Swapping residues in an antibody Fv against a phage tail fiber protein

The target was a phage tail fiber protein from Elioraea sp., possibly just one domain of it: MASNLTTAGATFAMAALAGTYWLGLGTGQNPAGLVGEASTSGTGYARVPVIVTPSGPVGTNDSAATFTGFTVTQGAFTHGGLFTAQTGGECRWVGSLNAAVNIQAGVPITIQPGDLDVEVEVTA

The starting Fv, numbered sequentially along each chain (H: for heavy, L: for light, no prefix for target residues): VH: QVQLVQSGAEVKKPGSSVKVSCKASGGTFSSYYAIWVRQAPGQGLEWMGRIFLKEGTPNYAQKFQGRVTITADKSTTTAYMELSSLRSEDTAVYYCARQLLPKYGGALVDWGQGTLVTVSS VL: DIQMTQSPSTLSASVGDRVTITCRASQSFTKNIAWYQQKPGKAPKLLIYKASNLASGVPSRFSGSGSGTEFTLTISSLQPDDFATYYCQQRQLNGYTFGQGTKLEIK

The predicted pose of the binder on its target:
């Protein structure tokens, strides 16, 4: 059984999940959170601020979230995580990106408005 | 309920530019992308670019980078697409469409009627 | 970038048939796939969003399913009004990708 939440229940849950986070990039996910997050040590990678705005059982970013300052190429990343802090903190949501992003030295990455989709699943 | 109305058909010479408008009416103003897609005769759909009306920030398909300029006037809820250095292969119907944030997962929920641009000498 | 390949390119069927159109993505990231119907001389019309959600006003004979890299559009009992070209579409981080189209012809 995938989900027991009605539309109203999922909307309530999304309202609680929405808000301001730090967005991190990784290669996978598990119940504990984001797997394979990009390395921070001497690389120029750091989590960036993002605001998740809810609409019913889904949420998205209403403004761009931009990673800049990369000094080390780290390759492809396929997942995003929403953290309560720039370092450490609690991962409250993790999911696949619509397309992989490549961390390349000197090349910024922009998560444009609407490119971060956060969903609370509604029963079938 | 939202209607997207595009400017009329145009006949253009190679090397010139065309600017197509797309005005949204009806419904309530909300955060959305205006998206430009074209379709050459007998061909499929090809994304050209988009603009986020709230911020006015455009984003272009690689194929059209350098030739396309997408702008918006949020006071009139109108998006514009200008394609320069026209060639005969740019003959197509140009559609605008609307992606609402966040509801539909990137689906294009409303479409304009299309604007035929014919490029011939 | 994600590429979307539809099969078949052309499909001939009779009124009342069950038809299935497949769309394959080169990579899997989300279920944010949409299906559109386009009749000659008209703009595309949204049928399905988020792989399986029926858009407003679309007849219940249309359904969508799939996950990963493979998604399907099904028409349970083909009607004369269903003669059209069908496109799948996925939103990417940098924009949008459409399948090449499937022309559904009435036999």
């Amino acid at each position: 059984m995938a989900s027991n939440l009605t539309t109203a229940g999922a909307t309530f849950a999304m309202a609680a999940l929405a808000g301001t986070y730090w967005l991190g990039l990784g290669t996978g996910q598990n119940p504990a959170g984001l797997v394979g997050e990009a390395s921070t040590s001497g690389t120029g990678y750091a989590r960036v601020p993002v605001i998740v705005t809810p609409s019913g059982p889904v949420g998205t970013n209403d403004s761009a979230a931009t990673f800049t300052g990369f000094t080390v190429t780290q390759g492809a990343f396929t997942h995003g995580g929403l953290f309560t802090a720039q370092t450490g903190g609690e991962c409250r949501w993790v999911g696949s990106l619509n397309a992989a992003v490549n961390i390349q030295a000197g090349v910024p990455i922009t998560i444009q408005p609407g490119d971060l989709d956060v969903e609370v699943e509604v029963t079938a | 309920q939202v209607q997207l109305v595009q400017s009329g058909a145009e006949v253009k010479k190679p090397g010139s530019s065309v600017k197509v408008s797309c005005k949204a009416s009806g419904g309530t103003f909300s955060s959305y992308y205006a998206i430009w897609v074209r379709q050459a005769p007998g061909q499929g759909l090809e994304w050209m670019g988009r603009i986020f009306l709230k911020e006015g920030t455009p984003n272009y398909a690689q194929k059209f980078q350098g030739r396309v300029t997408i702008t918006a006037d949020k006071s009139t809820t109108t998006a514009y697409m200008e394609l320069s250095s026209l060639r005969s292969e740019d003959t197509a119907v140009y559609y605008c469409a609307r992606q609402l944030l966040p509801k539909y997962g990137g689906a294009l929920v409303d479409w304009g009627q299309g604007t035929l641009v014919t490029v011939s000498s | 970038d994600i590429q979307m390949t539809q099969s078949p390119s052309t499909l001939s069927a009779s009124v009342g048939d069950r038809v299935t159109i497949t769309c394959r993505a080169s990579q899997s990231f989300t279920k944010n796939i949409a299906w559109y119907q386009q009749k000659p001389g008209k703009a595309p019309k949204l049928l399905i969003y988020k792989a399986s959600n029926l858009a407003s006003g679309v007849p219940s004979r249309f359904s969508g399913s799939g996950s990963g890299t493979e998604f399907t559009l099904t028409i349970s009992s083909l009607q004369p009004d269903d003669f059209a070209t069908y496109y799948c579409q996925q939103r990417q981080l940098n924009g949008y990708t459409f399948g090449q189209g499937t022309k559904l012809e009435i036999k």

All structures and outcomes here were predicted by computer, and none was tested experimentally.

Trial 1. Aspartate went in place of H:Thr57, which grazed Gln112, and alanine in place of L:Leu93, which lay against Ile111 and Asp115. The predicted binding call was a loss. No reliable pose emerged. Shortening the leucine may have cost hydrophobic contact, but the new negative charge could also have been responsible.

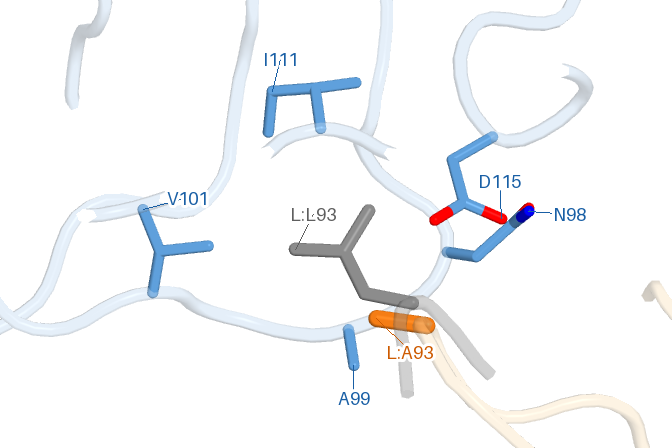
Alanine in place of L:Leu93 near Ile111 and Asp115, with the old side chain gray, the new one orange and target residues blue. The close-ups each come from a single predicted structure, whose polar contacts are dashed; the text follows the consensus of the predictions, so the two can differ.

Trial 2. Tyrosine went in place of both H:Phe52, which rested on Pro113, and L:Asn32, which hydrogen-bonded to Asp117. This pair strengthened the predicted interaction and became the working design. H:Tyr52 kept the proline contact and added hydrogen bonds to the side chain and backbone of Asp62. L:Tyr32 settled against Asp117, while L:Thr30 lost its hydrogen bond to Asn98. The added hydroxyl at H:52 plausibly helped, though neither swap was tested alone.

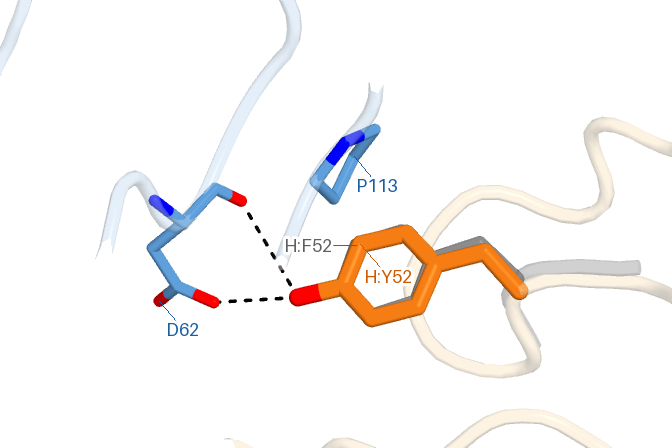
Tyrosine in place of H:Phe52, beside Asp62 and Pro113.

Trial 3. Threonine went in place of H:Leu101, which covered Pro113 and Gly114, and asparagine in place of H:Pro102, which lay across Ser55, Val58, Gly59 and Thr60. Honestly, the model made this look like a big step backward. The complex could not be placed with confidence. Polar side chains may have been a poor match for these close-packed spots at the tip of CDR-H3.

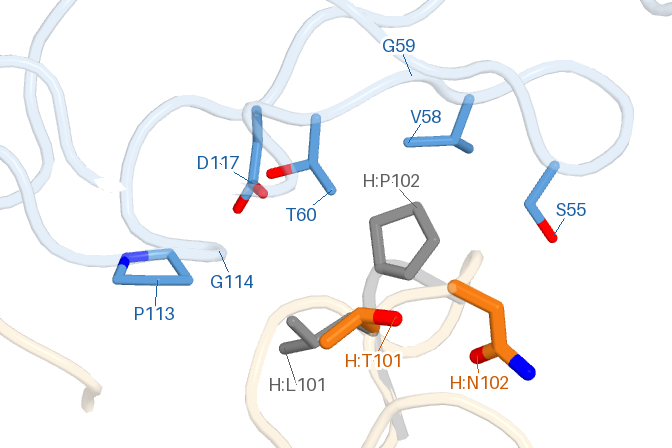
Threonine in place of H:Leu101 and asparagine in place of H:Pro102, laid onto the earlier pose near Val58, Thr60 and Pro113.

Trial 4. Asparagine went in place of L:Arg91, which formed a salt bridge with Asp117 and a hydrogen bond to the Gly114 backbone. Against the working design, this was predicted to be a much poorer binder. There was no dependable pose. Asparagine is short and neutral, so it probably could not supply the reach or charge this acidic loop called for.

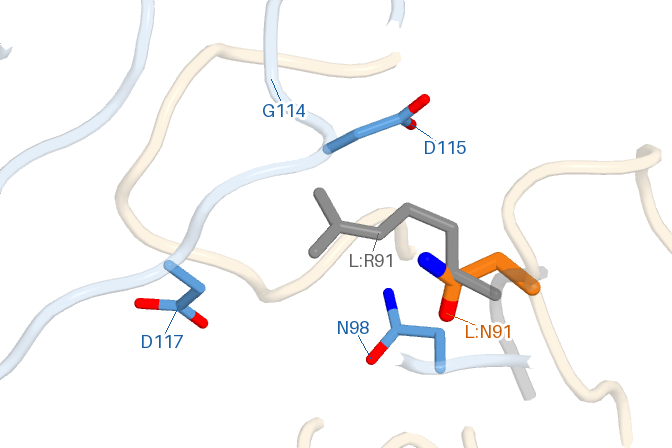
Asparagine in place of L:Arg91, near Gly114, Asp115 and Asp117.

Trial 5. Arginine went in place of H:Gln99, a CDR-H3 residue with no consistent target contact. The variant was predicted to associate more readily and became the working design. H:Arg99 reached Asp115 for a salt bridge, pressed against Gly114 and hydrogen-bonded to its backbone. L:Thr30 and L:Arg91 also gained backbone hydrogen bonds with Asn98. This single swap likely paid off by bringing a long, positive side chain to the acidic loop.

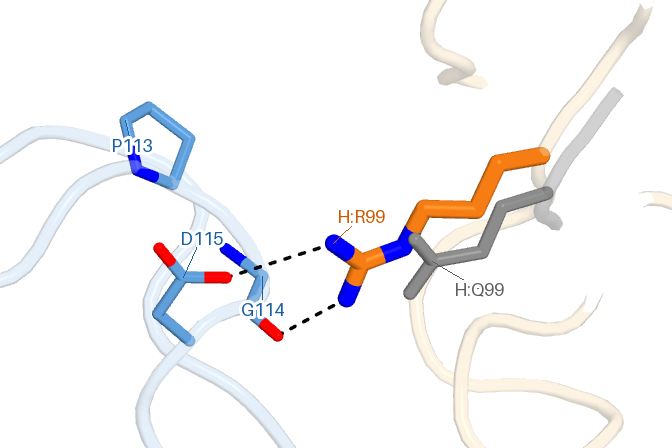
Arginine in place of H:Gln99, beside Gly114 and Asp115.

Trial 6. Histidine went in place of both H:Arg99, which held Gly114 and Asp115, and L:Arg91, which by now paired with Asp115 and Asp117. Predicted affinity fell sharply. H:His99 made no lasting contact, L:His91 kept only its backbone bond to Asn98, and H:Arg50 lost its salt bridge to Asp115. Histidine, shorter and mostly uncharged at neutral pH, apparently could not stand in for the arginines.

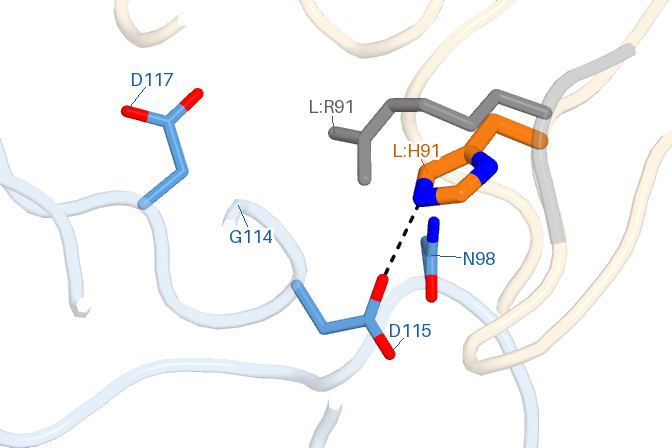
Histidine in place of L:Arg91, near Asn98, Asp115 and Asp117.

Trial 7. Tryptophan went in place of H:Tyr33, which sat on Pro113 and hydrogen-bonded to its backbone, and leucine in place of H:Arg50, a partner of Asp115. The computed call was a heavy loss. No trustworthy pose came out. Losing the hydroxyl, adding bulk or removing the charge could each have hurt.

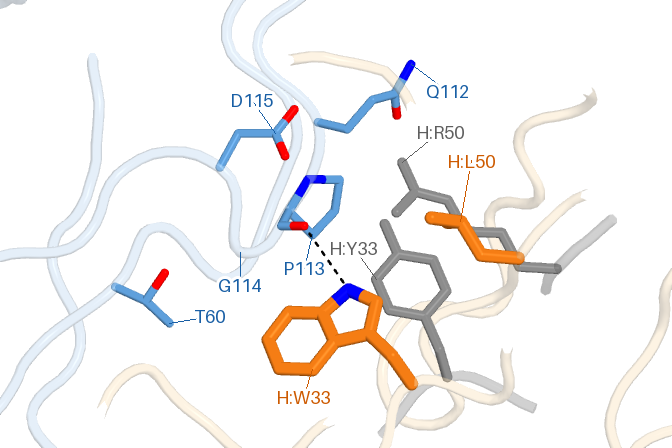
Tryptophan in place of H:Tyr33 and leucine in place of H:Arg50, near Pro113 and Asp115.

Trial 8. Alanine went in place of H:Pro102, which touched Ser55 and Val58 through Thr60, and phenylalanine in place of H:Leu108, which had no regular target contact. Together they strengthened the modelled interaction and were carried into the working design. H:Ala102 touched only Thr60, H:Leu101 gained contact with Asp62, and H:Phe108 stayed off the target. The contacts did not really explain the gain, though either swap might have let CDR-H3 sit better.

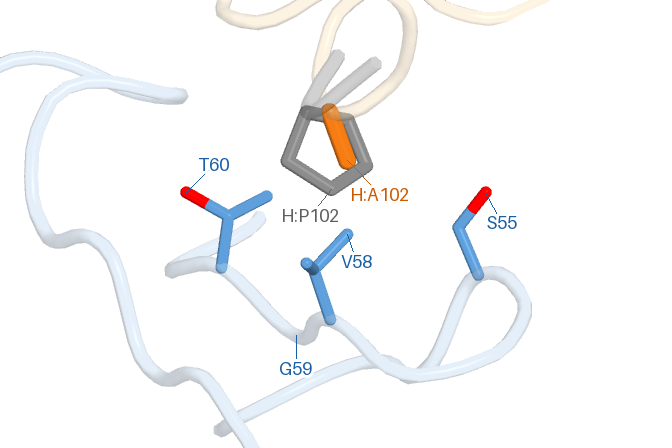
Alanine in place of H:Pro102, near Ser55, Val58 and Thr60.

Trial 9. Proline went in place of H:Lys103, which brushed Ser55, and asparagine in place of L:Arg91, which engaged Gly114, Asp115 and Asp117. In the predictions this looked like a step backward. H:Pro103 met Val58, but L:Asn91 had no steady partner. L:Tyr32 and L:Lys50 picked up Asp117, evidently without making up for the arginine.

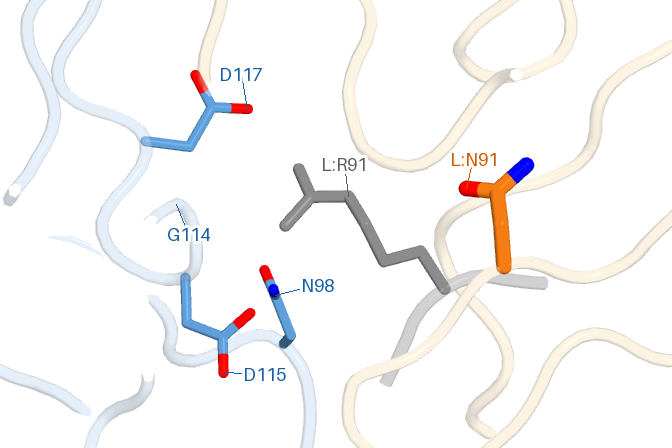
Asparagine in place of L:Arg91, with Gly114, Asp115 and Asp117.

Trial 10. Proline again went in place of H:Lys103, at the fringe near Ser55, with valine in place of L:Ile33, which made no stable target contact. The binder was predicted to be about as good as before, so the working design stood. The proline only skimmed Ser55 and the valine stayed clear. L:Arg91 lost Gly114 and Asp115 but kept Asp117. This suggested that the proline was not the main problem in trial 9.

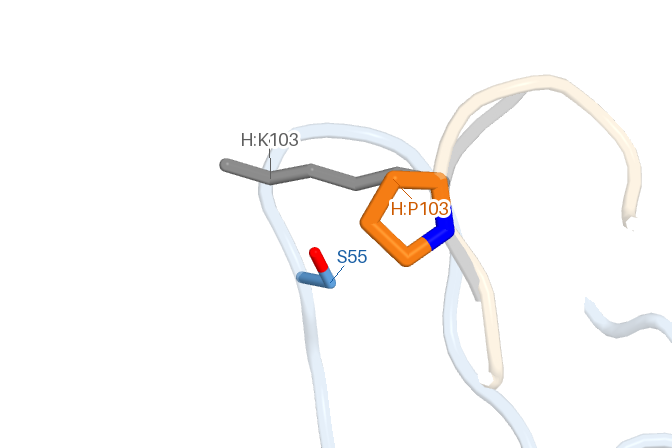
Proline in place of H:Lys103, near Ser55.

Trial 11. Asparagine alone went in place of L:Arg91, removing the side chain that held Gly114, Asp115 and Asp117. The variant was expected to associate less readily. The pose shifted, L:Asn91 just grazed Asn98, and H:Arg50 and H:Arg99 both let go of Asp115. L:Arg91 thus seemed to keep its neighbours in register too. The contacts did not show why the penalty was milder than in trial 4.

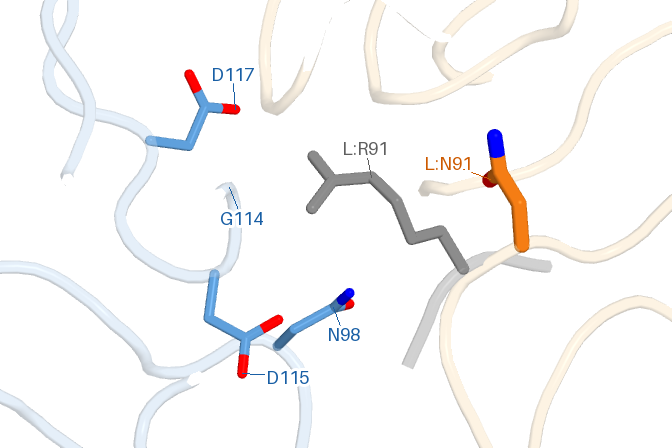
Asparagine in place of L:Arg91, near Asn98, Asp115 and Asp117.

Trial 12. Leucine went in place of L:Phe29, which barely reached Asn98, and aspartate in place of L:Tyr32, which lay against Asn98 and Asp117 and hydrogen-bonded to Glu119. Computed affinity decreased. The leucine stayed marginal, while L:Asp32 put a negative charge close to Asp117 and L:Lys31 lost its salt bridge to Glu119. Repulsion and the missing ring were the likelier causes.

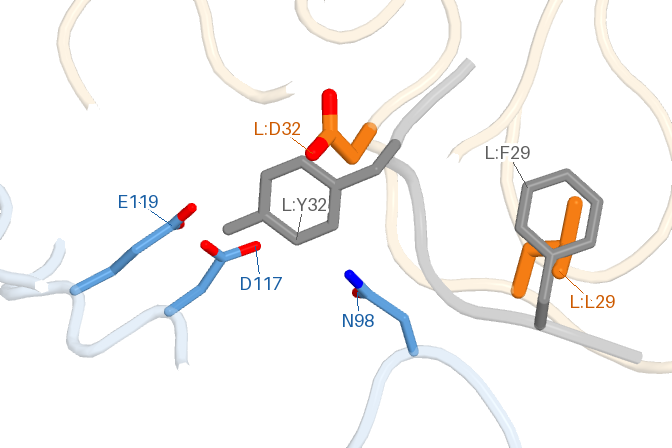
Leucine in place of L:Phe29 and aspartate in place of L:Tyr32, near Asn98, Asp117 and Glu119.

Trial 13. Asparagine went in place of L:Arg91, the partner of Gly114, Asp115 and Asp117, and valine in place of L:Gln92, which lightly touched Asn98 and Asp115. The predicted call was a large loss. L:Val92 nestled against Asn98 and Ala99, but L:Asn91 held nothing, and H:Arg50 and H:Arg99 lost Asp115. Compared with trial 11, the valine seemed to add to the damage despite its new contacts.

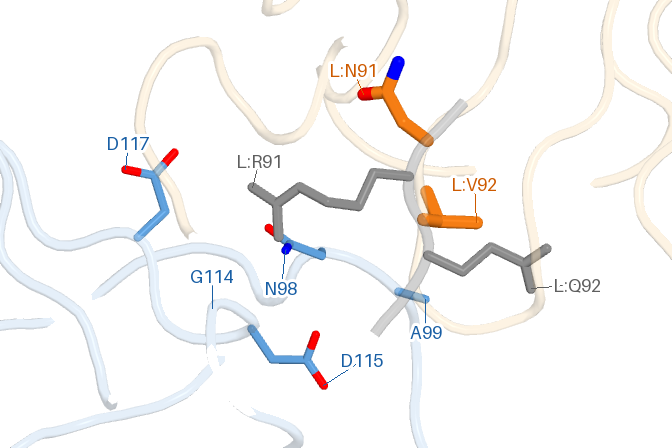
Asparagine in place of L:Arg91 and valine in place of L:Gln92, near Asn98, Ala99, Asp115 and Asp117.

Trial 14. Isoleucine went in place of H:Arg99, which gripped Gly114 and Asp115, and tyrosine in place of L:Lys31, which paired with Glu119. The pair greatly weakened the predicted interaction. The model found no convincing pose. Each swap removed a positive charge facing an acidic residue, so both may have contributed.

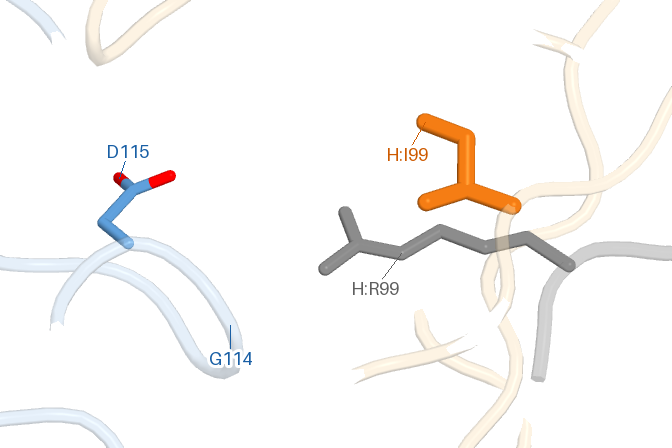
Isoleucine in place of H:Arg99, near Gly114 and Asp115.

Trial 15. Tyrosine went in place of L:Arg91, which bridged Asp115 and Asp117 and bonded to the Gly114 backbone. As modelled, this looked like a major step backward. L:Tyr91 found no lasting contact, and H:Arg50 and H:Arg99 again lost Asp115. A large side chain with a hydrogen bond donor was apparently not enough without the charge.

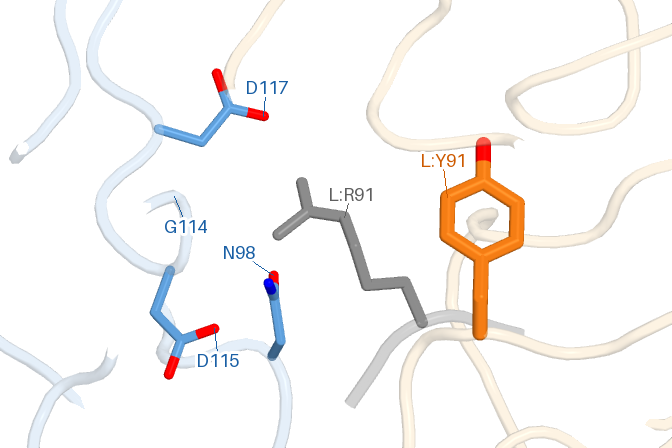
Tyrosine in place of L:Arg91, near Gly114, Asp115 and Asp117.

Trial 16. Leucine went in place of H:Ala102, which touched Thr60, and aspartate in place of L:Arg91, which faced Asp115 and Asp117. The result was predicted to be a far poorer binder. Its pose was too uncertain to read. Reversing the charge beside those aspartates could account for that, leaving the leucine's effect unknown.

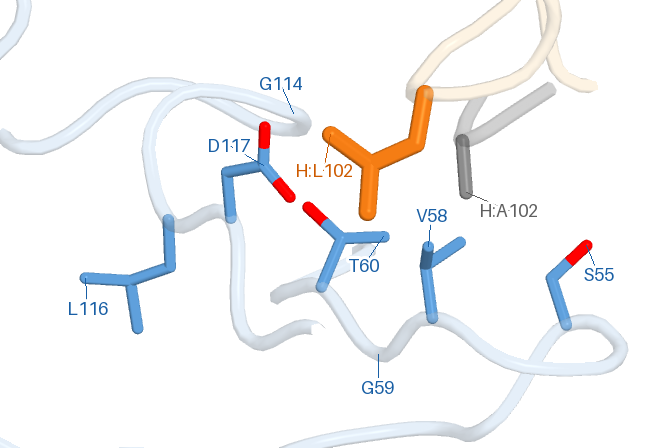
Leucine in place of H:Ala102, near Val58, Thr60 and Asp117.

Trial 17. Valine went in place of L:Thr30, which rested on Asn98, and asparagine in place of L:Arg91, with its bonds to Gly114, Asp115 and Asp117. The variant was predicted to associate much less readily. No credible pose was found. Losing the arginine probably did much of the harm, and comparison with trial 11 hinted that the valine added more.

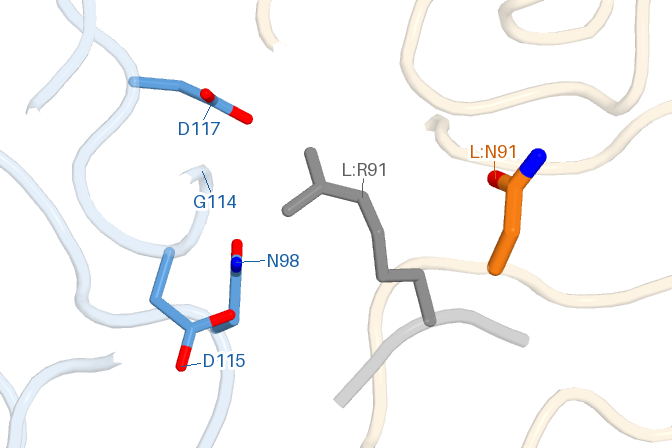
Asparagine in place of L:Arg91, beside Asn98, Gly114, Asp115 and Asp117.

The best design came from trial 8 and carried H:Tyr52, H:Arg99, H:Ala102, H:Phe108 and L:Tyr32. It was predicted to bind far better than the start, with moderate confidence in the modelled interface.

Its sequence was: VH: QVQLVQSGAEVKKPGSSVKVSCKASGGTFSSYYAIWVRQAPGQGLEWMGRIYLKEGTPNYAQKFQGRVTITADKSTTTAYMELSSLRSEDTAVYYCARRLLAKYGGAFVDWGQGTLVTVSS VL: DIQMTQSPSTLSASVGDRVTITCRASQSFTKYIAWYQQKPGKAPKLLIYKASNLASGVPSRFSGSGSGTEFTLTISSLQPDDFATYYCQQRQLNGYTFGQGTKLEIK

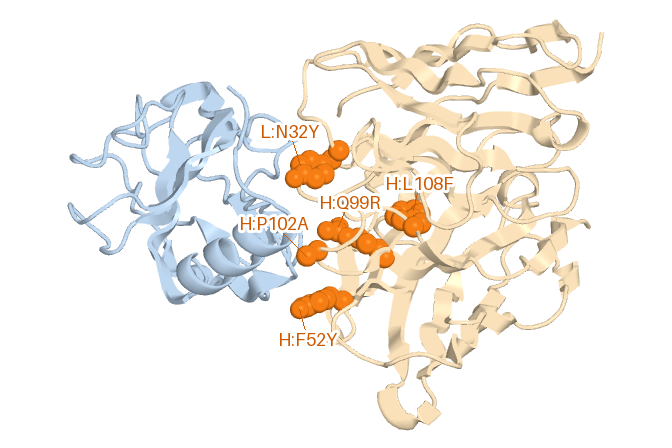
The final complex, with the target pale blue, the binder pale orange and side chains that differ from the start as orange spheres.

Above all, the predictions favored long, positive side chains facing the target's acidic loop. The clearest cases were arginine at L:91, against Asp115 and Asp117, and at H:99, against Asp115, each also bonding to the Gly114 backbone. With less direct evidence, they favored keeping H:Arg50 on Asp115 and L:Lys31 by Glu119.

Around that core, the favored design had tyrosines at H:33 and H:52 on Pro113, the latter also bonding to Asp62, and at L:32 over Asp117. It had leucines at H:101, over Pro113 and Gly114, and at L:93, on Ile111, with a small alanine at H:102 by Thr60. These positions were only tested in pairs, so their individual worth was less certain.

The predictions argued against any of the tried replacements for L:Arg91, negative charge near Asp115 or Asp117, and turning H:101 and H:102 polar together.